# Replacements in a minibinder against a DUF2958 protein

The target was the DUF2958 domain-containing protein from Halarsenatibacter silvermanii.

Target sequence: MQLLTGEMRERLPTPEEIREEDDPKALAKFFHPTSGWSWYATAFDPEREIFLGLVDGQFLEYGTFSLAELEKASGALGLGVERDRFFDPLPISKLREKLERGEHV

Starting binder: NLGYTDEEAYEIIKKAMSLYKESVRTGSPEIIKLAVEYFILFLKAADIDADILEEPSKSYTAEQLSIVMKNYGNNRFQSYKGYVERKRAAQ

Here is the predicted structure of the unmutated complex.
């Protein structure tokens, strides 16, 4: 599955563009089918191909993750990271609350 | 695109999840296989491009199929349920 589409490149702001936002929106979700890891992007740096956002893995951490890292990830059954095409964007503060409660996002 | 409506695709994933729950209750390898078959049909009906569709000859154990439904199936189900509910509310 294509993780970063041309539509997403147009829709995702750069980290610079959202630098001053207190509560940026998560605009895209990626998930690993078998590991339970999820990644939520608020921004994308097109020159470095690095996302900014929330990573729900061993810990729930805000930071960077690269497109290459997502494309290389593989788990049980040899399945790679997939994009949630039906993800409903929401502010990072709300996303964190839902994830901490174990709610689906 | 196989011509399924969003509501029809939603019924398919609901059936897949129902079969998965039954497989957990019974321990039946046949039921988990059927659950995954419905899940794969859902992916096609919802036009979701997924790695699991690219290797149809790959043999999976009942335990591996249960992992598919536990994590992958549930993630797709909850996401699609939300999508259908929002679409209904917008009408």
């Amino acid at each position: 599955m294509q993780l970063l589409t041309g539509e997403m490149r147009e829709r995702l702001p750069t980290p610079e563009e959202i630098r001053e936002e207190d509560d940026p929106k998560a605009l895209a979700k990626f998930f690993h089918p078998t590991s339970g890891w999820s990644w939520y992007a608020t921004a994308f740096d097109p020159e470095r191909e690095i996302f900014l956002g929330l990573v729900d893995g061993q810990f729930l951490e805000y930071g960077t993750f690269s497109l290459a890292e997502l494309e290389k990830a593989s788990g049980a059954l040899g399945l790679g990271v997939e994009r949630d095409r039906f993800f409903d964007p929401l502010p990072i503060s709300k996303l964190r609350e839902k994830l901490e409660r174990g709610e689906h996002v | 695109n196989l011509g399924y409506t969003d509501e029809e695709a939603y019924e398919i994933i609901k059936k897949a999840m129902s079969l998965y729950k039954e497989s957990v209750r019974t321990g039946s390898p046949e039921i988990i296989k059927l659950a995954v078959e419905y899940f794969i049909l859902f992916l096609k009906a919802a036009d979701i491009d997924a790695d699991i569709l690219e290797e149809p000859s790959k043999s999976y154990t009942a335990e591996q199929l249960s992992i598919v439904m536990k994590n992958y199936g549930n993630n797709r189900f909850q996401s699609y349920k939300g999508y259908v509910e929002r679409k209904r509310a917008a009408q």

Every structure here was predicted, and every binding outcome was computed from the modelled interface rather than measured.

## D to H at position 47, D to R at position 51

Binder D47 hydrogen-bonded through its backbone to target R85, while D51 bonded to the target's G80 backbone, near the like-charged E82. With both replacements, the predicted complex seemed far more loosely bound. H47 kept the backbone bond, but R51 found no stable partner, and neighbouring packing rearranged. Removing the charge repulsion apparently could not offset these changes.

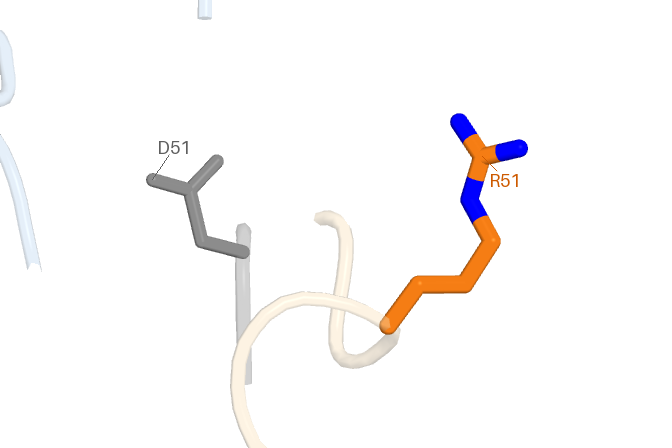
D to R at position 51, with the old binder overlaid on the new pose, the old side chain gray, the new orange, and no target residue (otherwise blue) within range. Only one of the repeated predictions is pictured each time, with dashes for its possible hydrogen bonds; the text counts only contacts that most of the models share.

## R to S at position 86

Binder R86, on helix 4, formed a salt bridge with target D88 and hydrogen-bonded to the target's F86 backbone. Putting serine here was predicted to make binding much weaker. S86 made no lasting contact, probably being too short to reach either partner.

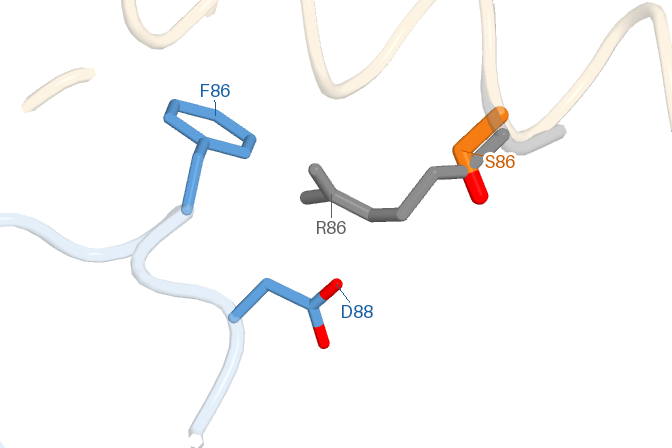
R to S at position 86, with target F86 and D88.

## R to W at position 76

On the same helix, R76 lay against target F31, paired with E82 and hydrogen-bonded to the R83 backbone. Under this replacement, predicted affinity went down. W76 packed against target F31, D84 and F86, which in this setting apparently did not repay the lost polar bonds.

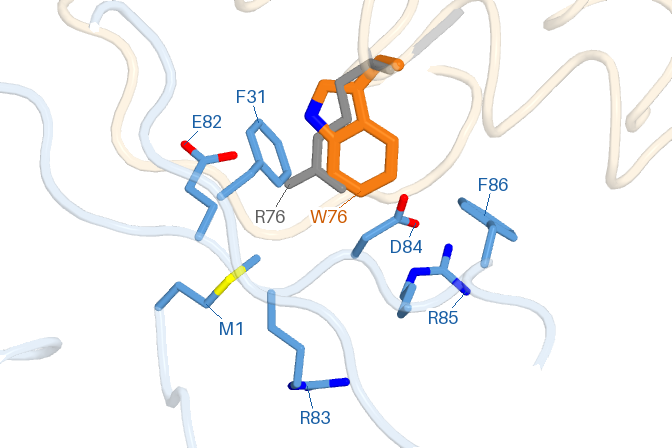
R to W at position 76, with target F31, E82, D84 and F86.

## D to P at position 49, D to T at 51, Y to D at 80, Y to F at 83

Binder D49 touched target M1, D51 bonded to the target's G80 backbone, and both tyrosines rested on target F86. Given these replacements, predicted binding dropped sharply. The binder could not be placed reliably. A carboxylate beside the F86 ring was one plausible cause, though it was not isolated.

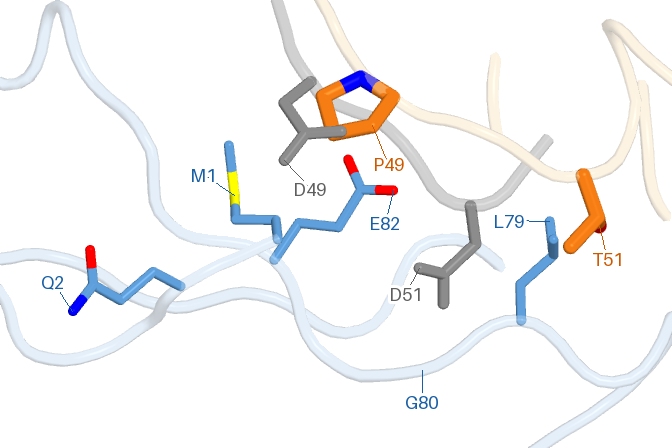
D to T at position 51 and D to P at position 49, overlaid on the earlier pose, with target M1, G80 and E82.

## I to H at position 52, S to F at position 79

Binder I52 grazed target L79, while S79 hydrogen-bonded to target D84 and, through its backbone, to H104. For this pair, the computed binding verdict was strongly unfavorable. No dependable binding mode emerged. Phenylalanine lacks serine's hydroxyl and may have been too large, although H52 could also have contributed.

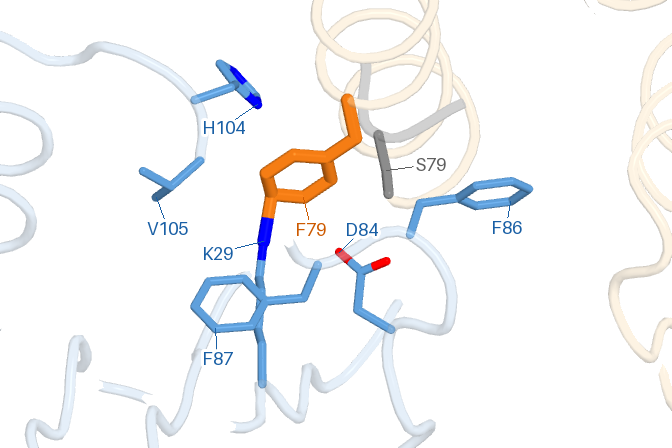
S to F at position 79, with target D84 and H104.

## N to H at position 71

Binder N71 sat against target T34 and hydrogen-bonded to its backbone. With histidine, the modelled complex seemed much more loosely bound. H71 touched target T34 and S35 without that bond, and binder I48, D49 and D51 lost contacts. The extra packing was probably a poor trade on its own.

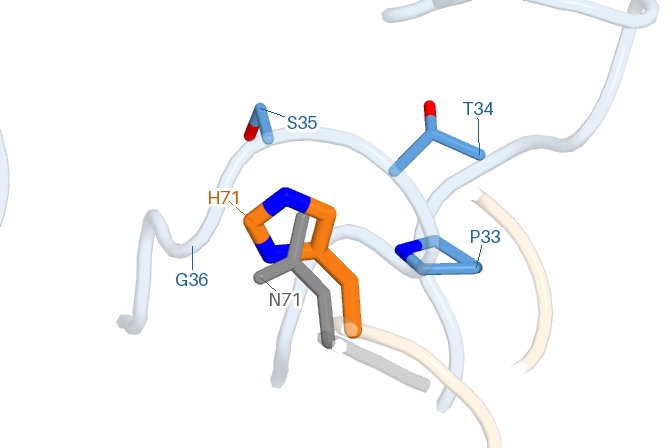
N to H at position 71, with target T34 and S35.

## R to H at position 76, Y to S at position 80

Binder R76 engaged target F31, E82 and R83, and Y80 leaned on target F86. Adding these replacements was expected to weaken binding greatly. The binder's placement became uncertain, perhaps because a salt bridge and aromatic packing were removed together.

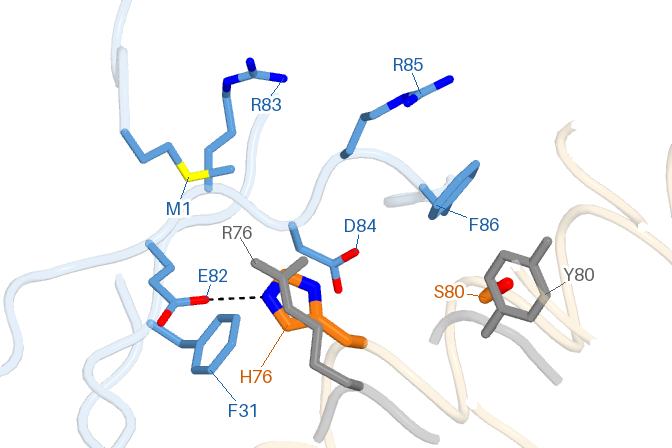
R to H at position 76 and Y to S at position 80, with target F31, E82 and F86.

## S to Y at position 79, Y to F at position 80

Binder S79 bonded to target D84 and H104, next to where Y80 met target F86. Under these replacements, computed affinity fell steeply. There was no trustworthy pose to inspect. Since F80 preserved a ring, suspicion fell mainly on the added bulk at position 79.

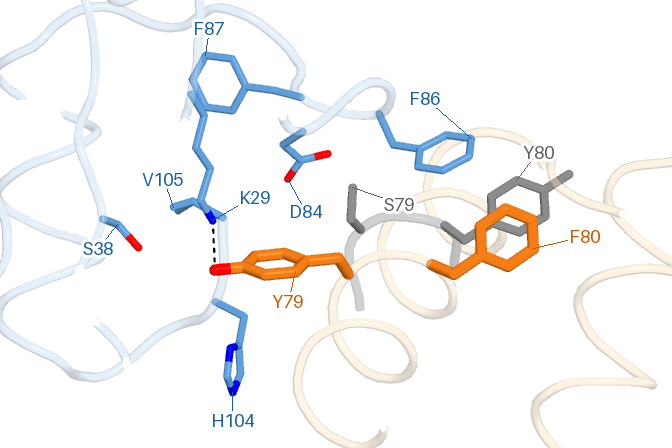
S to Y at position 79 and Y to F at position 80, with target D84, F86 and H104.

## N to Q at position 75

In the starting design, still the running best, N75 hydrogen-bonded to target K29 and touched F31. Given glutamine, predicted binding rose, and this variant became the running best. Q75 stayed against F31 but lost the K29 bond, and binder D49 left target M1. These contacts did not explain the gain.

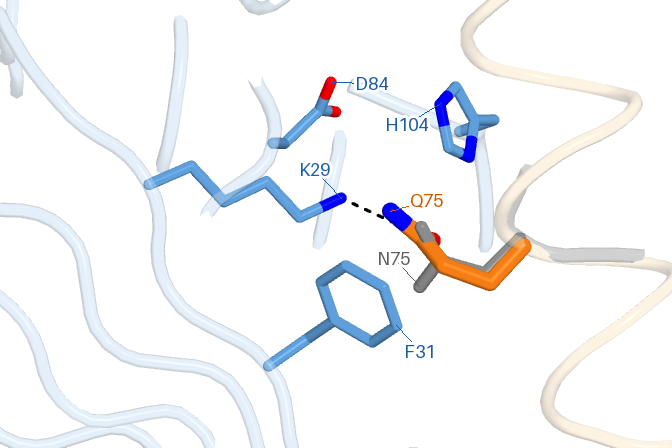
N to Q at position 75, with target K29 and F31.

## A to M at position 50, I to Q at 52, Y to R at 72, S to D at 79

Binder A50 and I52 brushed target E82 and L79, respectively. Binder Y72 nestled among target F31, P33, L79 and E82, and S79 bonded to target D84 and H104. For this combination, the predicted verdict on binding was heavily unfavorable. No convincing arrangement was found. Repulsion between binder D79 and target D84, or loss of the Y72 ring, might have been responsible.

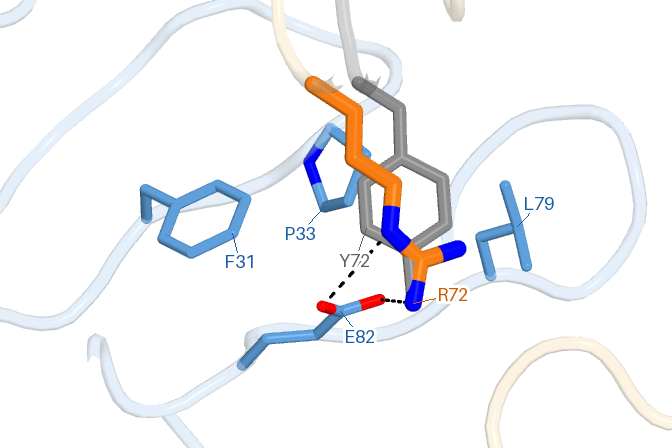
Y to R at position 72, with target F31, P33, L79 and E82.

## Y to F at position 60, Y to G at 72, Q to E at 78, Y to H at 80

Binder Y60, Q78 and Y80 touched target L77, H104 and F86, respectively, while Y72 occupied the patch around target F31. With these replacements, the modelled complex seemed far more loosely bound. The binder shifted, F60 disengaged, and G72 retained only its backbone bond to target P33. E78 and H80 kept their partners. The space left by glycine was a likely contributor.

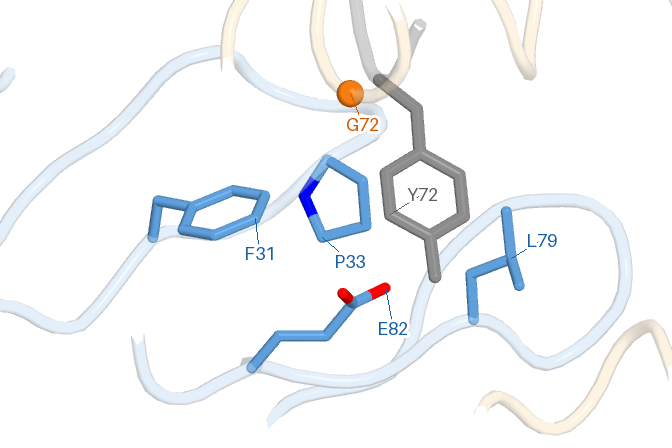
Y to G at position 72, with target F31, P33, L79 and E82.

## N to Y at position 71

Binder N71 still touched target T34 and bonded to its backbone. Introducing tyrosine was predicted to make binding much weaker. Y71 spread across target T34, S35 and G36 without the bond, while binder I48, Y72 and R76 lost contacts. In this background, the ring may have disturbed how the binder sat.

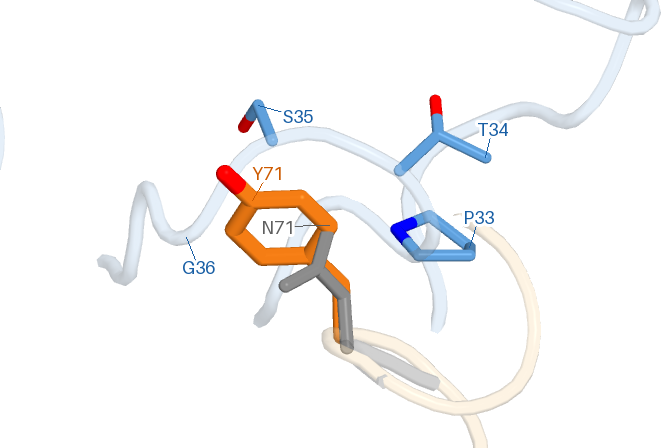
N to Y at position 71, with target T34, S35 and G36.

## Q to E at position 78

Binder Q78 rested against target H104. Under this replacement, modelled affinity went down. E78 still touched H104, but binder Y72 parted from target L79, and R76 lost its bond to the target's R83 backbone. The local contact offered no clear explanation.

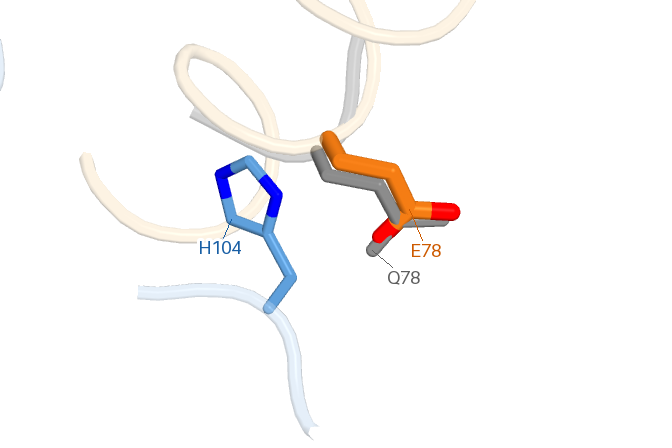
Q to E at position 78, with target H104.

## P to R at position 56, N to Y at 71, Y to M at 72, Q to E at 78

Binder P56, on helix 3, had no consistent partner, N71 bonded to target T34, and Q78 touched target H104. Binder Y72 contacted target F31, P33, L79 and E82. Given all four replacements, predicted binding rose, making this the running best.

R56 reached target G78, and binder L53 met target L79. Y71 covered target T34 through G36, and E78 stayed on H104. M72 kept the P33 backbone bond and packed against P33 and E82. Y71 and E78 had each hurt alone, so R56, M72 or both presumably compensated. Flexible methionine may have helped accommodate the neighbouring ring.

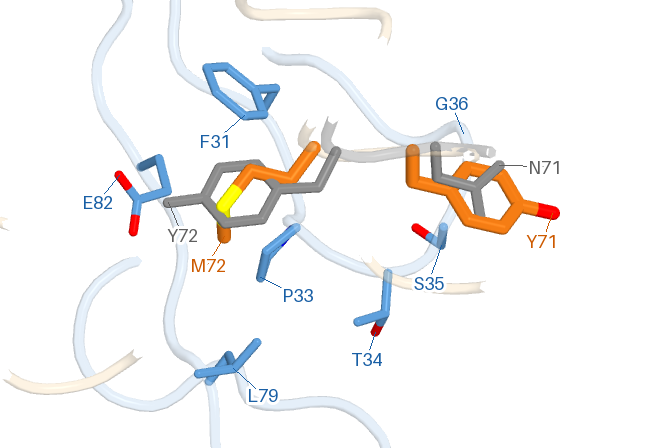
Y to M at position 72 and N to Y at position 71, with target P33 through G36 and E82.

## R to W at position 76, Y to F at position 80

Binder R76 still engaged target F31, E82 and R83, and Y80 lay on target F86. For this pair, the computed binding verdict was favorable, and the variant became the running best. W76 packed against target M1, F31, D84 and F86 and hydrogen-bonded to E82, while F80 stayed on F86.

Tryptophan alone had hurt the starting design, where binder Y72 occupied F31 and bonded to E82. M72 may have freed those partners for the indole, although the contribution of F80 could not be separated.

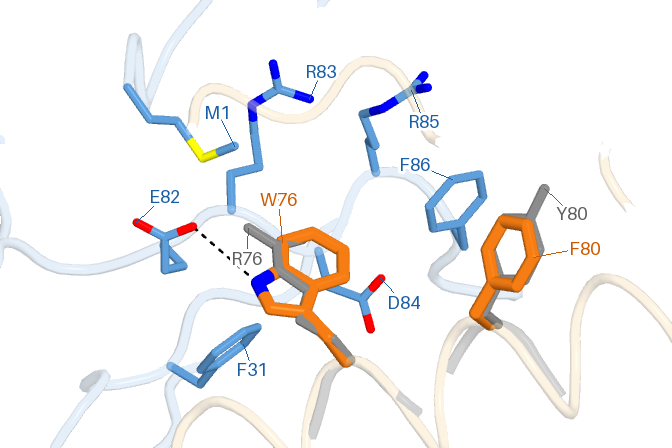
R to W at position 76 and Y to F at position 80, with target M1, F31, E82, D84 and F86.

## I to W at position 67, E to R at position 78

Binder I67 touched target T34, and E78 touched target H104. With these replacements, the predicted complex seemed more loosely bound. R78 remained on H104 and binder D49 regained target M1, but W67 lay on target L77, and binder Y71 lost target S35 and G36. The larger side chain at 67 may have unsettled packing along that loop.

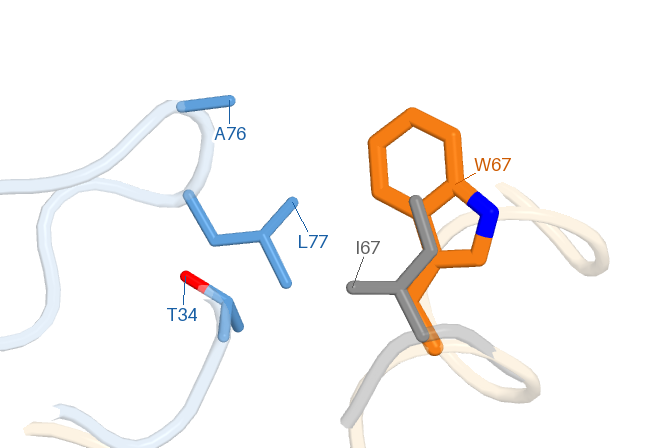
I to W at position 67, with target T34, A76 and L77.

## S to Y at position 79

Binder S79 retained its hydrogen bonds to target D84 and H104. Adding tyrosine alone was expected to make binding far weaker. The binder again had no reliable placement, as in every variant lacking this serine, suggesting that the site suited a small hydrogen-bond donor.

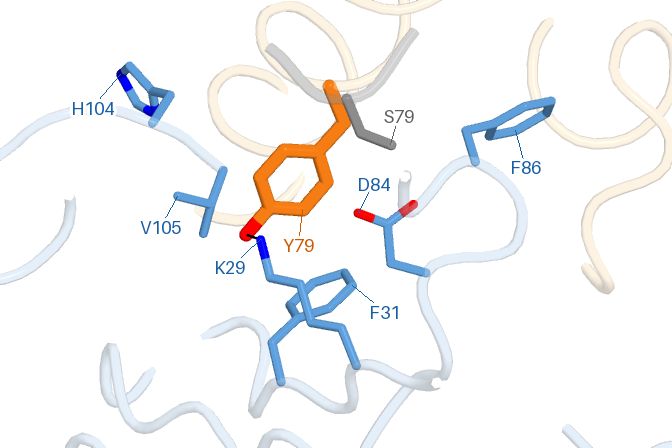
S to Y at position 79, with target K29, D84 and H104.

## The resulting binder

The best design overall carried R56, Y71, M72, Q75, W76, E78 and F80, and was predicted to bind far better than the start.

Final sequence: NLGYTDEEAYEIIKKAMSLYKESVRTGSPEIIKLAVEYFILFLKAADIDADILEERSKSYTAEQLSIVMKYMGNQWFESFKGYVERKRAAQ

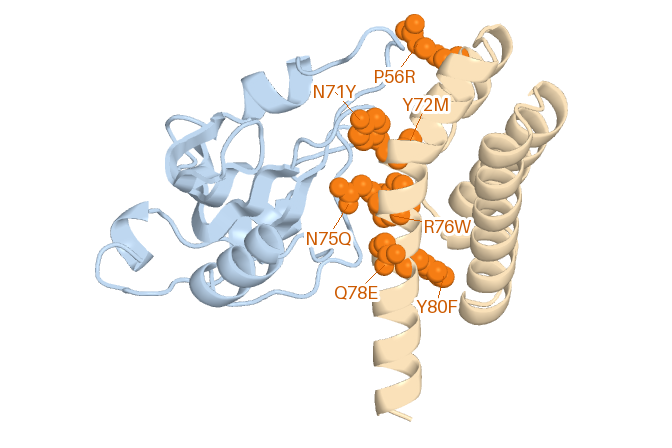
The whole final complex, with the target pale blue, the binder pale orange and the replaced side chains as orange spheres.

## What the target wanted from a binder

The predictions favored an interface carried by binder helix 4. Aromatic residues at 76, 80 and 83 gathered around target F86, serine at 79 bonded to target D84, and arginine at 86 paired with target D88. Glutamine was preferred to asparagine at 75, and in the final model it bonded to target K29 and S38. Binder L53, R56 and Y60 added contacts along the target's L77 to L79 loop.

Other preferences depended on context. Tyrosine at 71, tryptophan at 76 and glutamate at 78 each lowered predicted affinity alone, and appeared in improved variants only alongside R56 and M72. The predictions argued most clearly against bulk at 79, shortening R86 to serine, or introducing a ring at 71 by itself. Less directly, they favored keeping a substantial hydrophobic side chain at 72 and tyrosine or phenylalanine at 80.